# Fitting an antibody Fv to a TIGR00156 family protein

An exposed tryptophan on a loop, with lysines and acidic residues nearby, poses a mixed chemical problem. A binder has to cover a large aromatic ring while accommodating polar and charged groups that are costly to take out of water. Here that site belongs to a TIGR00156 family protein from Arcobacteraceae, and the binder is an antibody Fv.

Target sequence: MKKSLILASLLFASTTVFADFTGNTSESKSQGGFSGPSISKTTIEQAKTLKDDKPVVIKGKIIKHLGKDKYLFSDSSGEITIEIDHDDWRGVNVGPEDTITIYGEIDKDWNSIEIDVDSVKK

Starting Fv: VH: EVQLVQSGAEVKKPGESLKISCKGSGYKFADYGLGWVRQMPGKGLEWMGMIQPGSGEARYSPSFQGQVTISADKSITTAYLQWSSLKASDTAMYYCARILDPRDESGEQPWGQGTLVTVSS VL: DIVMTQTPLSSPVTLGQPASISCRSSQSLLNKDDYQLLSWLQQRPGQPPRLLIYKASNRGSGVPDRFSGSGAGTDFTLKISRVEAEDVGVYYCMQSVKGPFTFGGGTKVEIK

Structure prediction before any mutation:
Amino acid sequence: MKKSLILASLLFASTTVFADFTGNTSESKSQGGFSGPSISKTTIEQAKTLKDDKPVVIKGKIIKHLGKDKYLFSDSSGEITIEIDHDDWRGVNVGPEDTITIYGEIDKDWNSIEIDVDSVKK
Amino acid sequence: EVQLVQSGAEVKKPGESLKISCKGSGYKFADYGLGWVRQMPGKGLEWMGMIQPGSGEARYSPSFQGQVTISADKSITTAYLQWSSLKASDTAMYYCARILDPRDESGEQPWGQGTLVTVSS
Amino acid sequence: DIVMTQTPLSSPVTLGQPASISCRSSQSLLNKDDYQLLSWLQQRPGQPPRLLIYKASNRGSGVPDRFSGSGAGTDFTLKISRVEAEDVGVYYCMQSVKGPFTFGGGTKVEIK
Repeated sequence: MKKSLILASLLFASTTVFADFTGNTSESKSQGGFSGPSISKTTIEQAKTLKDDKPVVIKGKIIKHLGKDKYLFSDSSGEITIEIDHDDWRGVNVGPEDTITIYGEIDKDWNSIEIDVDSVKK
Repeated sequence: EVQLVQSGAEVKKPGESLKISCKGSGYKFADYGLGWVRQMPGKGLEWMGMIQPGSGEARYSPSFQGQVTISADKSITTAYLQWSSLKASDTAMYYCARILDPRDESGEQPWGQGTLVTVSS
Repeated sequence: DIVMTQTPLSSPVTLGQPASISCRSSQSLLNKDDYQLLSWLQQRPGQPPRLLIYKASNRGSGVPDRFSGSGAGTDFTLKISRVEAEDVGVYYCMQSVKGPFTFGGGTKVEIK
């Protein structure tokens, strides 16, 4: 939990850190890409403590279709409703026994805490 | 049985602080949002704000932002509504109520019994 | 904020006769999952509010079938088919589609 919060704080300050990442990486010569901190995977329980619109990466299973584009997603820490628009599946087929990683954002309102999923990986 | 039990009536003077409570029982307190509703004498109902007890995150209606503090202690299944400096216009009945989940089909919404706060010189 | 407008403000009714209360919202109360997130609450004199209707048309637990809700989008109605003495009180519509949740101004039902 605390390590994930620290990484979220570092992401908030990332504009200055991005300027400093132009050297000393093990990446291939042709990339020149970003070598700094990335969004860390969290548990469902940890994700629920984040503020609205925060990005999340969570590994777990879809255990139930709730109707429409909504599903019940589970890991060892708990369960959360996720929304995956038809196009965001990108042809990935998922059953209840498949462990997947979801990439998305926290979506909070007064009556709900959910994840709006942008992509799914097996 | 699901119950929300509020602290007793308060008589205060302007400028005093106050913290009133709402204790939940009979359900998993951390799993449901809980909100505070004001009813001024002879007036309607208005949501002041709510808390998600699992995260401790509070949200406020705009007219109450900065005017009160909503908090919870999930270890004793209790939510709080708090003023740092009461005004006479804070005289009202205050209710706590569990936030309805859109997927809940029980047909139940627990409400506290209300806490009357009177603020006068 | 979603503005909720109730009419009438007062509804004096003869015992055994019907009552009808209207609620109009400034924007649709249909959420992304196709729920109409409109509730009706009853507040009897000296009591906390009580859930009567949720999701526009579902009766709350223990609510008599003389209470019915209907409507969609921005226009909703609560009907009491035969008003009884215990129905005296103030009725509120409430939206829960988007925070902050908001109430209508209330309709006082009383026996004339």

All structures and changes in binding described here are computed predictions, with no laboratory measurement behind them. Binder residues are marked VH or VL and numbered sequentially along each chain. Each variant is built on, and compared with, the best design so far, called the incumbent.

In the starting model, VH Trp47, Met50 and Arg59 and VL Pro100 and Phe101 gather around target Trp110. CDR-H3 meets the neighbouring Asn111, while charged residues in CDR-L1 pair with target Lys68, Lys70, Glu83 and Asp107.

## CDR-H3 beside target Asn111

The mutation VH P102V is expected to enhance affinity greatly. The proline only rests against target Asn111, whereas valine forms a backbone-to-backbone hydrogen bond with it, and VH Ser55 also comes into contact with target Thr49. Proline has no amide hydrogen and restricts the backbone, so replacing it plausibly lets the two loops pair. This variant becomes the incumbent.

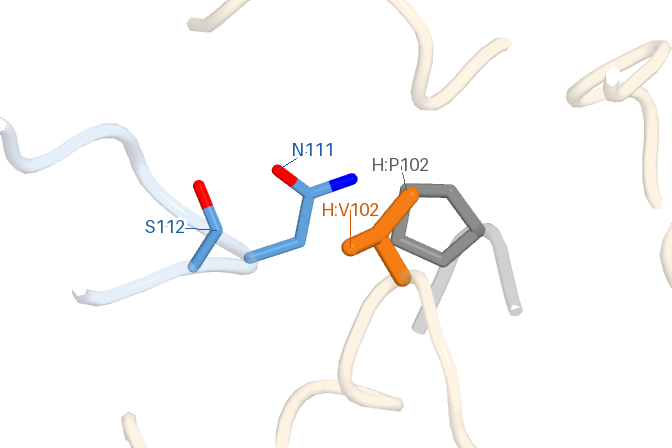
VH P102V beside target Asn111 and Ser112, with the old side chain in gray, the new one in orange and target residues in blue. Dashes in these pictures mark polar contacts in a single prediction; the text follows the consensus of the predictions, so the two can differ.

With VH V102I, the modelled interaction is essentially unchanged. Isoleucine keeps the backbone hydrogen bond and adds packing against target Asn111 and Ser112. That extra contact brings no clear benefit, which suggests that the backbone pairing matters more than the size of these branched side chains. Valine stays.

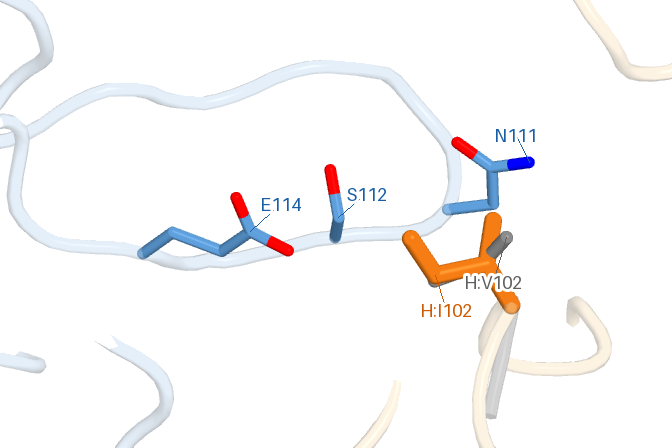
VH V102I with target Asn111, Ser112 and Glu114.

## CDR-H2 and CDR-L3 around the tryptophan loop

Together, VH E57H and VL G99L make the Fv far less likely to bind, by the model. In the incumbent, VH Glu57 lies against target Lys51 and hydrogen-bonds to the backbone of Asp52, while the VL Gly99 backbone bonds to target Asp109. The variant cannot be placed reliably on the target, so its contacts are unknown and neither mutation can be singled out. Both are dropped.

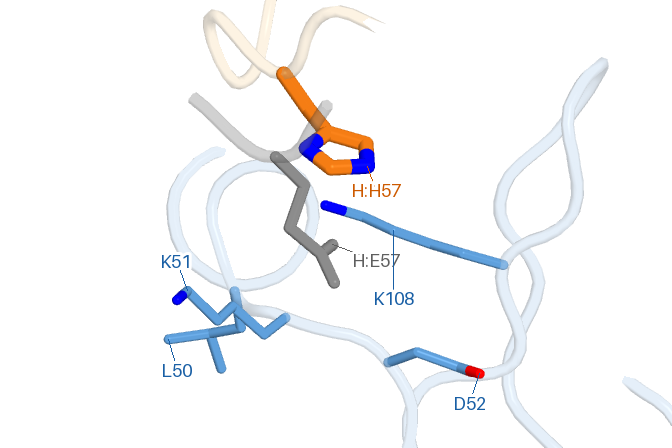
VH E57H with target Leu50, Lys51, Asp52 and Lys108.

VL F101W is predicted to destabilize the complex severely. Like phenylalanine, tryptophan contacts target Trp110 and Asn111, but the nearby hydrogen bond from VL Gly99 to target Asp109 disappears. The larger ring may be accommodated only by shifting the surrounding loop.

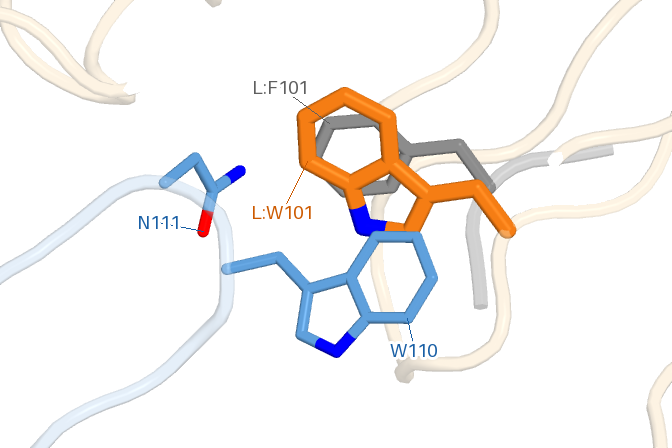
VL F101W beside target Trp110 and Asn111.

The modelled interaction also gets much weaker with VL F101T. No dependable bound arrangement emerges for this variant. A small, polar threonine probably cannot replace the broad surface that phenylalanine presents to target Trp110 and Asn111.

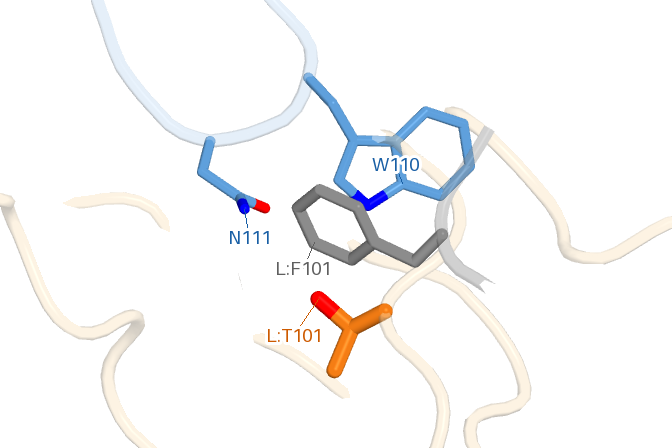
VL F101T with target Trp110 and Asn111.

VL F101I is expected to reduce affinity sharply. Again the model cannot settle on how the Fv sits. Isoleucine is hydrophobic, so hydrophobicity alone seems insufficient against target Trp110. Taken together, the three substitutions point to a need for a flat ring of about phenylalanine's size, and VL Phe101 is retained.

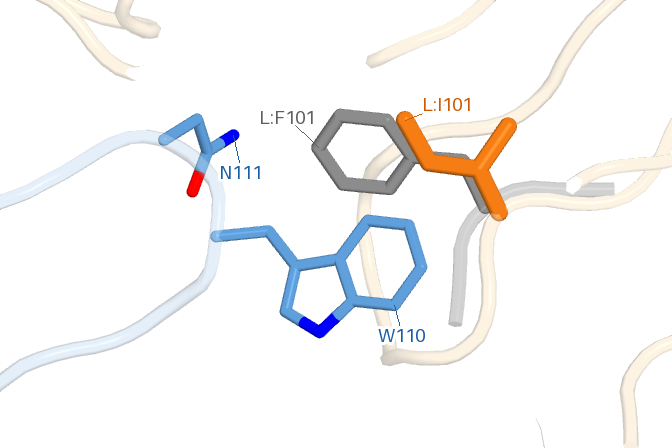
VL F101I, overlaid on the incumbent's pose, with target Trp110 and Asn111.

## The charged flanks

VH R103P leaves the Fv much less likely to bind, by the model. Arginine lies against target Leu66, though its charge is close to that of Lys70. Proline removes this potential repulsion but makes no consistent target contact, and new packing between VH Val102 and target Asn111 does not compensate. Losing the Leu66 contact and constraining the loop may both contribute.

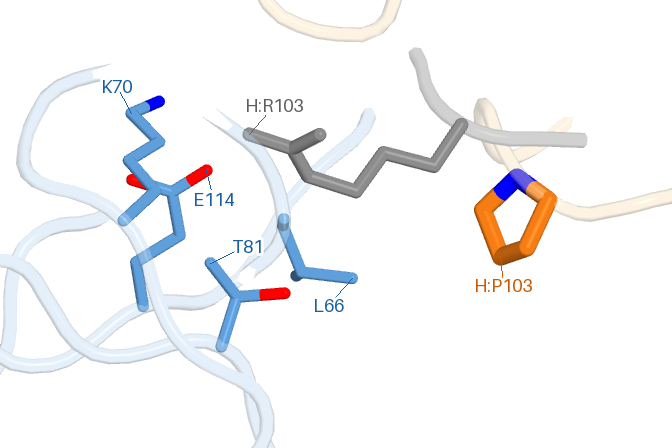
VH R103P with target Leu66, Lys70, Thr81 and Glu114.

The charge reversal VH E57K is predicted to destabilize the complex strongly. Lysine gives up the glutamate's contacts with target Lys51 and Asp52 and finds no lasting partner, perhaps because target Lys51 and Lys108 repel it. The bond between VL Gly99 and target Asp109 also goes. VH Asp31 gains a salt bridge to target Lys48 and VH Arg103 reaches target Thr81, but these do not rescue the variant.

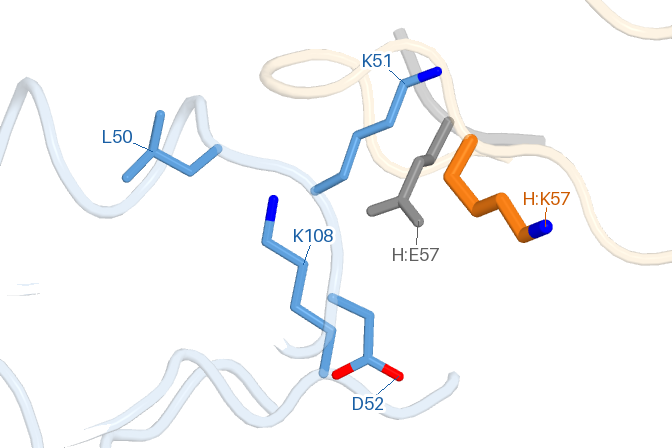
VH E57K near target Leu50, Lys51, Asp52 and Lys108.

With VL D33Q, the modelled interaction gets weaker. Glutamine still touches target Lys70 but cannot make the aspartate's salt bridge. Two like-charge pairings vanish, VL Asp33 with target Glu114 and VH Arg103 with target Lys70, yet the salt bridge appears to be worth more than that relief. The aspartate is kept.

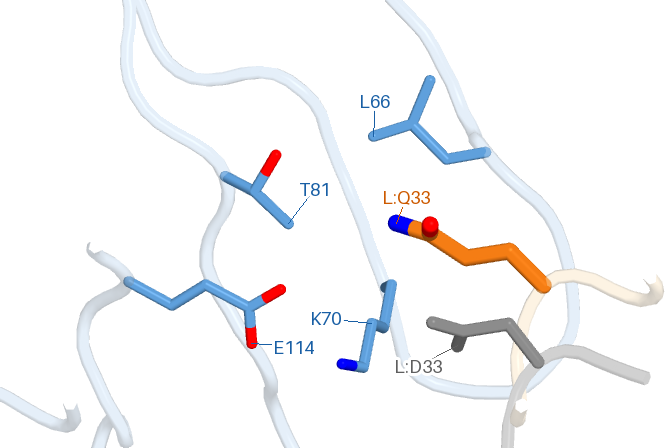
VL D33Q with target Leu66, Lys70, Thr81 and Glu114.

VH R103D is expected to reduce affinity. An acid might seem a natural partner for target Lys70, but the short aspartate only grazes Thr81 and leaves Leu66. VL Lys32 gains salt bridges to target Asp107 and Glu114, while CDR-H2 loses contacts with target Lys51, Lys108 and Asp109. As with proline, removing the positive charge does not seem to repay the lost packing. The incumbent still carries only VH P102V.

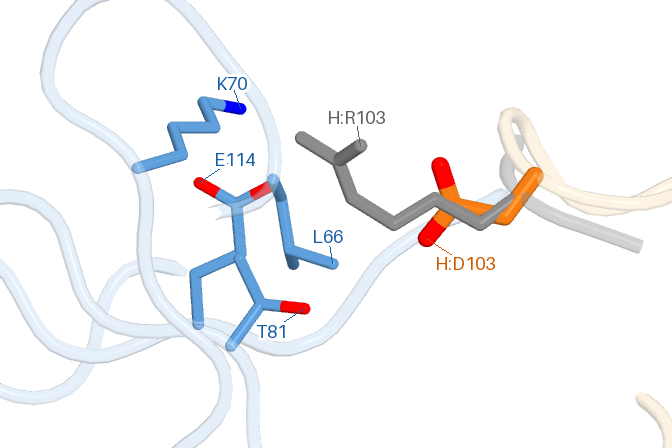
VH R103D near target Leu66, Lys70, Thr81 and Glu114.

## The CDR3 loops along target Asp109 to Ile113

VL S96A makes no appreciable difference to predicted affinity. Serine and alanine both hydrogen-bond to target Asn111 through their backbone, so the hydroxyl appears dispensable. With no clear gain, the incumbent keeps serine.

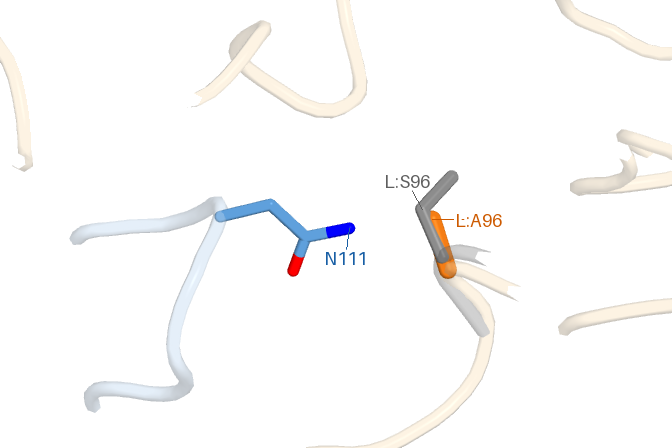
VL S96A beside target Asn111.

VH D101F is predicted to stabilize the complex. Aspartate only brushes target Asn111 and Ser112, whereas phenylalanine lies against both and extends to Ile113. A nonpolar ring probably covers this stretch better than a carboxylate that prefers water. Elsewhere, VH Asp31 forms a salt bridge with target Lys48, while VH Ile99 loses contact with target Trp110 and Asn111, so the effect may not be purely local. This variant is the new incumbent.

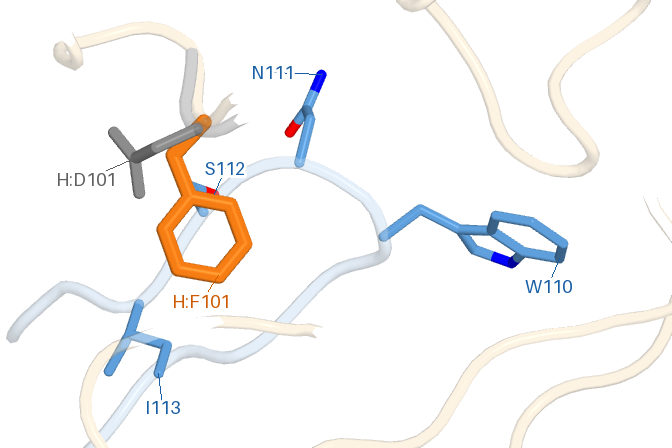
VH D101F with target Trp110, Asn111, Ser112 and Ile113.

By the model, an Fv carrying VL G99K is less likely to bind. In the current incumbent the glycine makes only glancing contact with target Trp110. Lysine packs against that ring and adds a salt bridge to target Asp109, so the local contacts do not explain the result. The cost may lie farther away, where VH Arg59 loses its hydrogen bond to the target Lys108 backbone and VL Lys32 loses its salt bridge to target Glu83. Glycine stays.

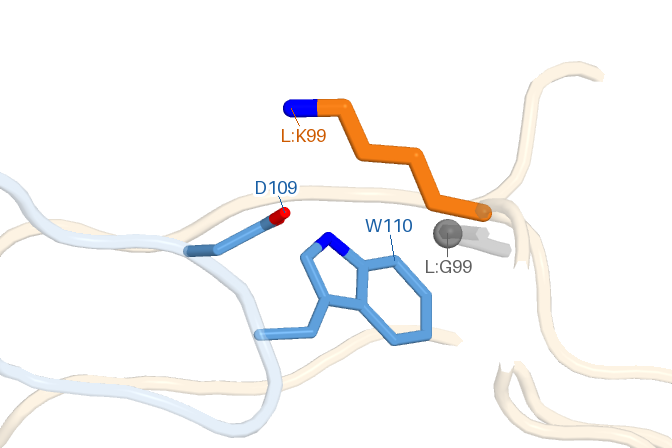
VL G99K with target Asp109 and Trp110.

## Across the VH loops

Combining VH D31L with the reversion VH F101D leaves the modelled interaction about as strong as before. Leucine trades the salt bridge to target Lys48 for packing against Glu45 and Lys48, while the restored aspartate only skims target Asn111 to Ile113. New salt bridges join VH Lys28 to target Glu45 and VH Glu57 to target Lys108. Since phenylalanine at VH position 101 helps when introduced alone, the leucine may be offsetting its removal. Neither mutation is carried forward.

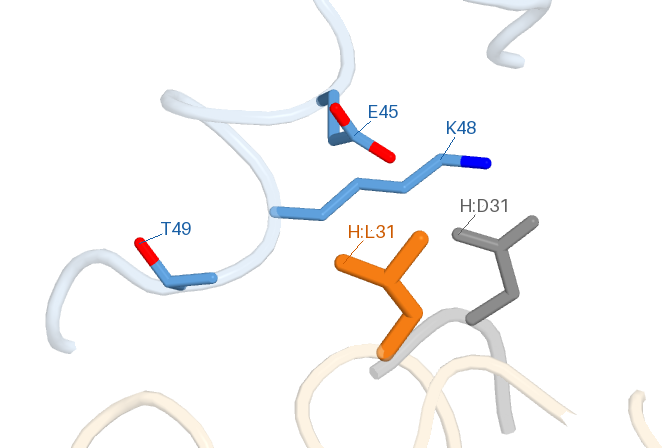
VH D31L with target Glu45, Lys48 and Thr49.

The pair VH Q52F and VH R103N is expected to enhance affinity. Phenylalanine keeps the glutamine's contacts with target Lys108 and Ile113, and replaces a hydrogen bond to the Asp109 backbone with packing. Asparagine preserves the contact with target Leu66 that proline and aspartate lose, places no positive charge beside Lys70, and hydrogen-bonds to Glu114. VH Glu57 also gains a salt bridge to target Lys108. Either mutation could account for the gain, as neither is tested alone, and both are kept.

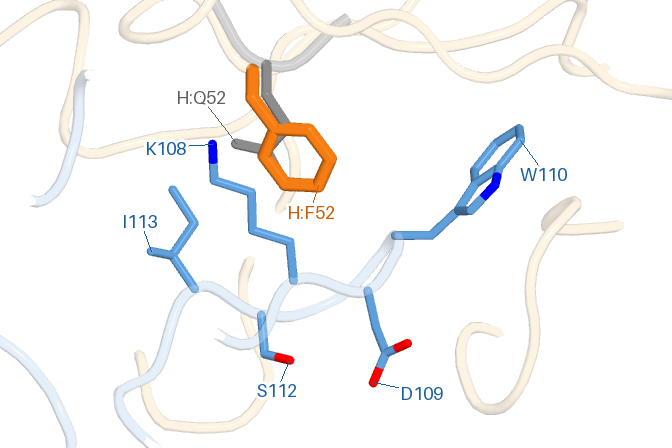
VH Q52F with target Lys108, Asp109, Trp110, Ser112 and Ile113.

## The whole interface

This last variant is the best overall, with a much stronger modelled interaction than the starting Fv and a confidently predicted interface. It carries VH Q52F, D101F, P102V and R103N, with VL unchanged.

Final Fv: VH: EVQLVQSGAEVKKPGESLKISCKGSGYKFADYGLGWVRQMPGKGLEWMGMIFPGSGEARYSPSFQGQVTISADKSITTAYLQWSSLKASDTAMYYCARILFVNDESGEQPWGQGTLVTVSS VL: DIVMTQTPLSSPVTLGQPASISCRSSQSLLNKDDYQLLSWLQQRPGQPPRLLIYKASNRGSGVPDRFSGSGAGTDFTLKISRVEAEDVGVYYCMQSVKGPFTFGGGTKVEIK

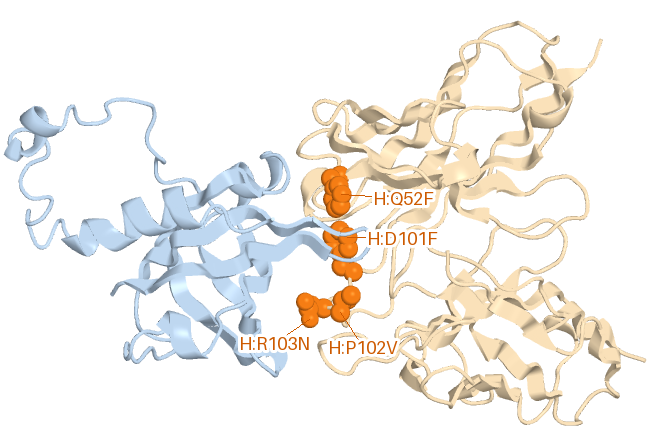
The final complex, with the target in pale blue, the Fv in pale orange and the side chains that differ from the start as orange spheres.

The predictions favor a binder that encloses target Trp110 and follows the adjoining residues closely. VH Trp47, Met50 and Arg59 and VL Pro100 and Phe101 surround the ring, with phenylalanine preferred over every alternative tried at VL position 101. In CDR-H3, the model favors an aromatic side chain at position 101 against target Asn111 to Ile113, and valine or isoleucine at 102, where the backbone can pair with Asn111. VH Phe52 and Asn103 are favored as a pair, supplying a ring beside target Ile113 and a neutral polar group that reaches target Leu66 and Glu114.

On the flanks, the predictions favor acids facing target lysines, notably VH Glu57 near Lys51 and Lys108, and VL Asp33 against Lys70. They disfavor reversing the first charge or neutralizing the second, as well as proline at VH position 102, proline or aspartate at VH position 103, and lysine in place of VL Gly99. An attractive new contact can still lower predicted affinity when established contacts elsewhere are lost along with the change.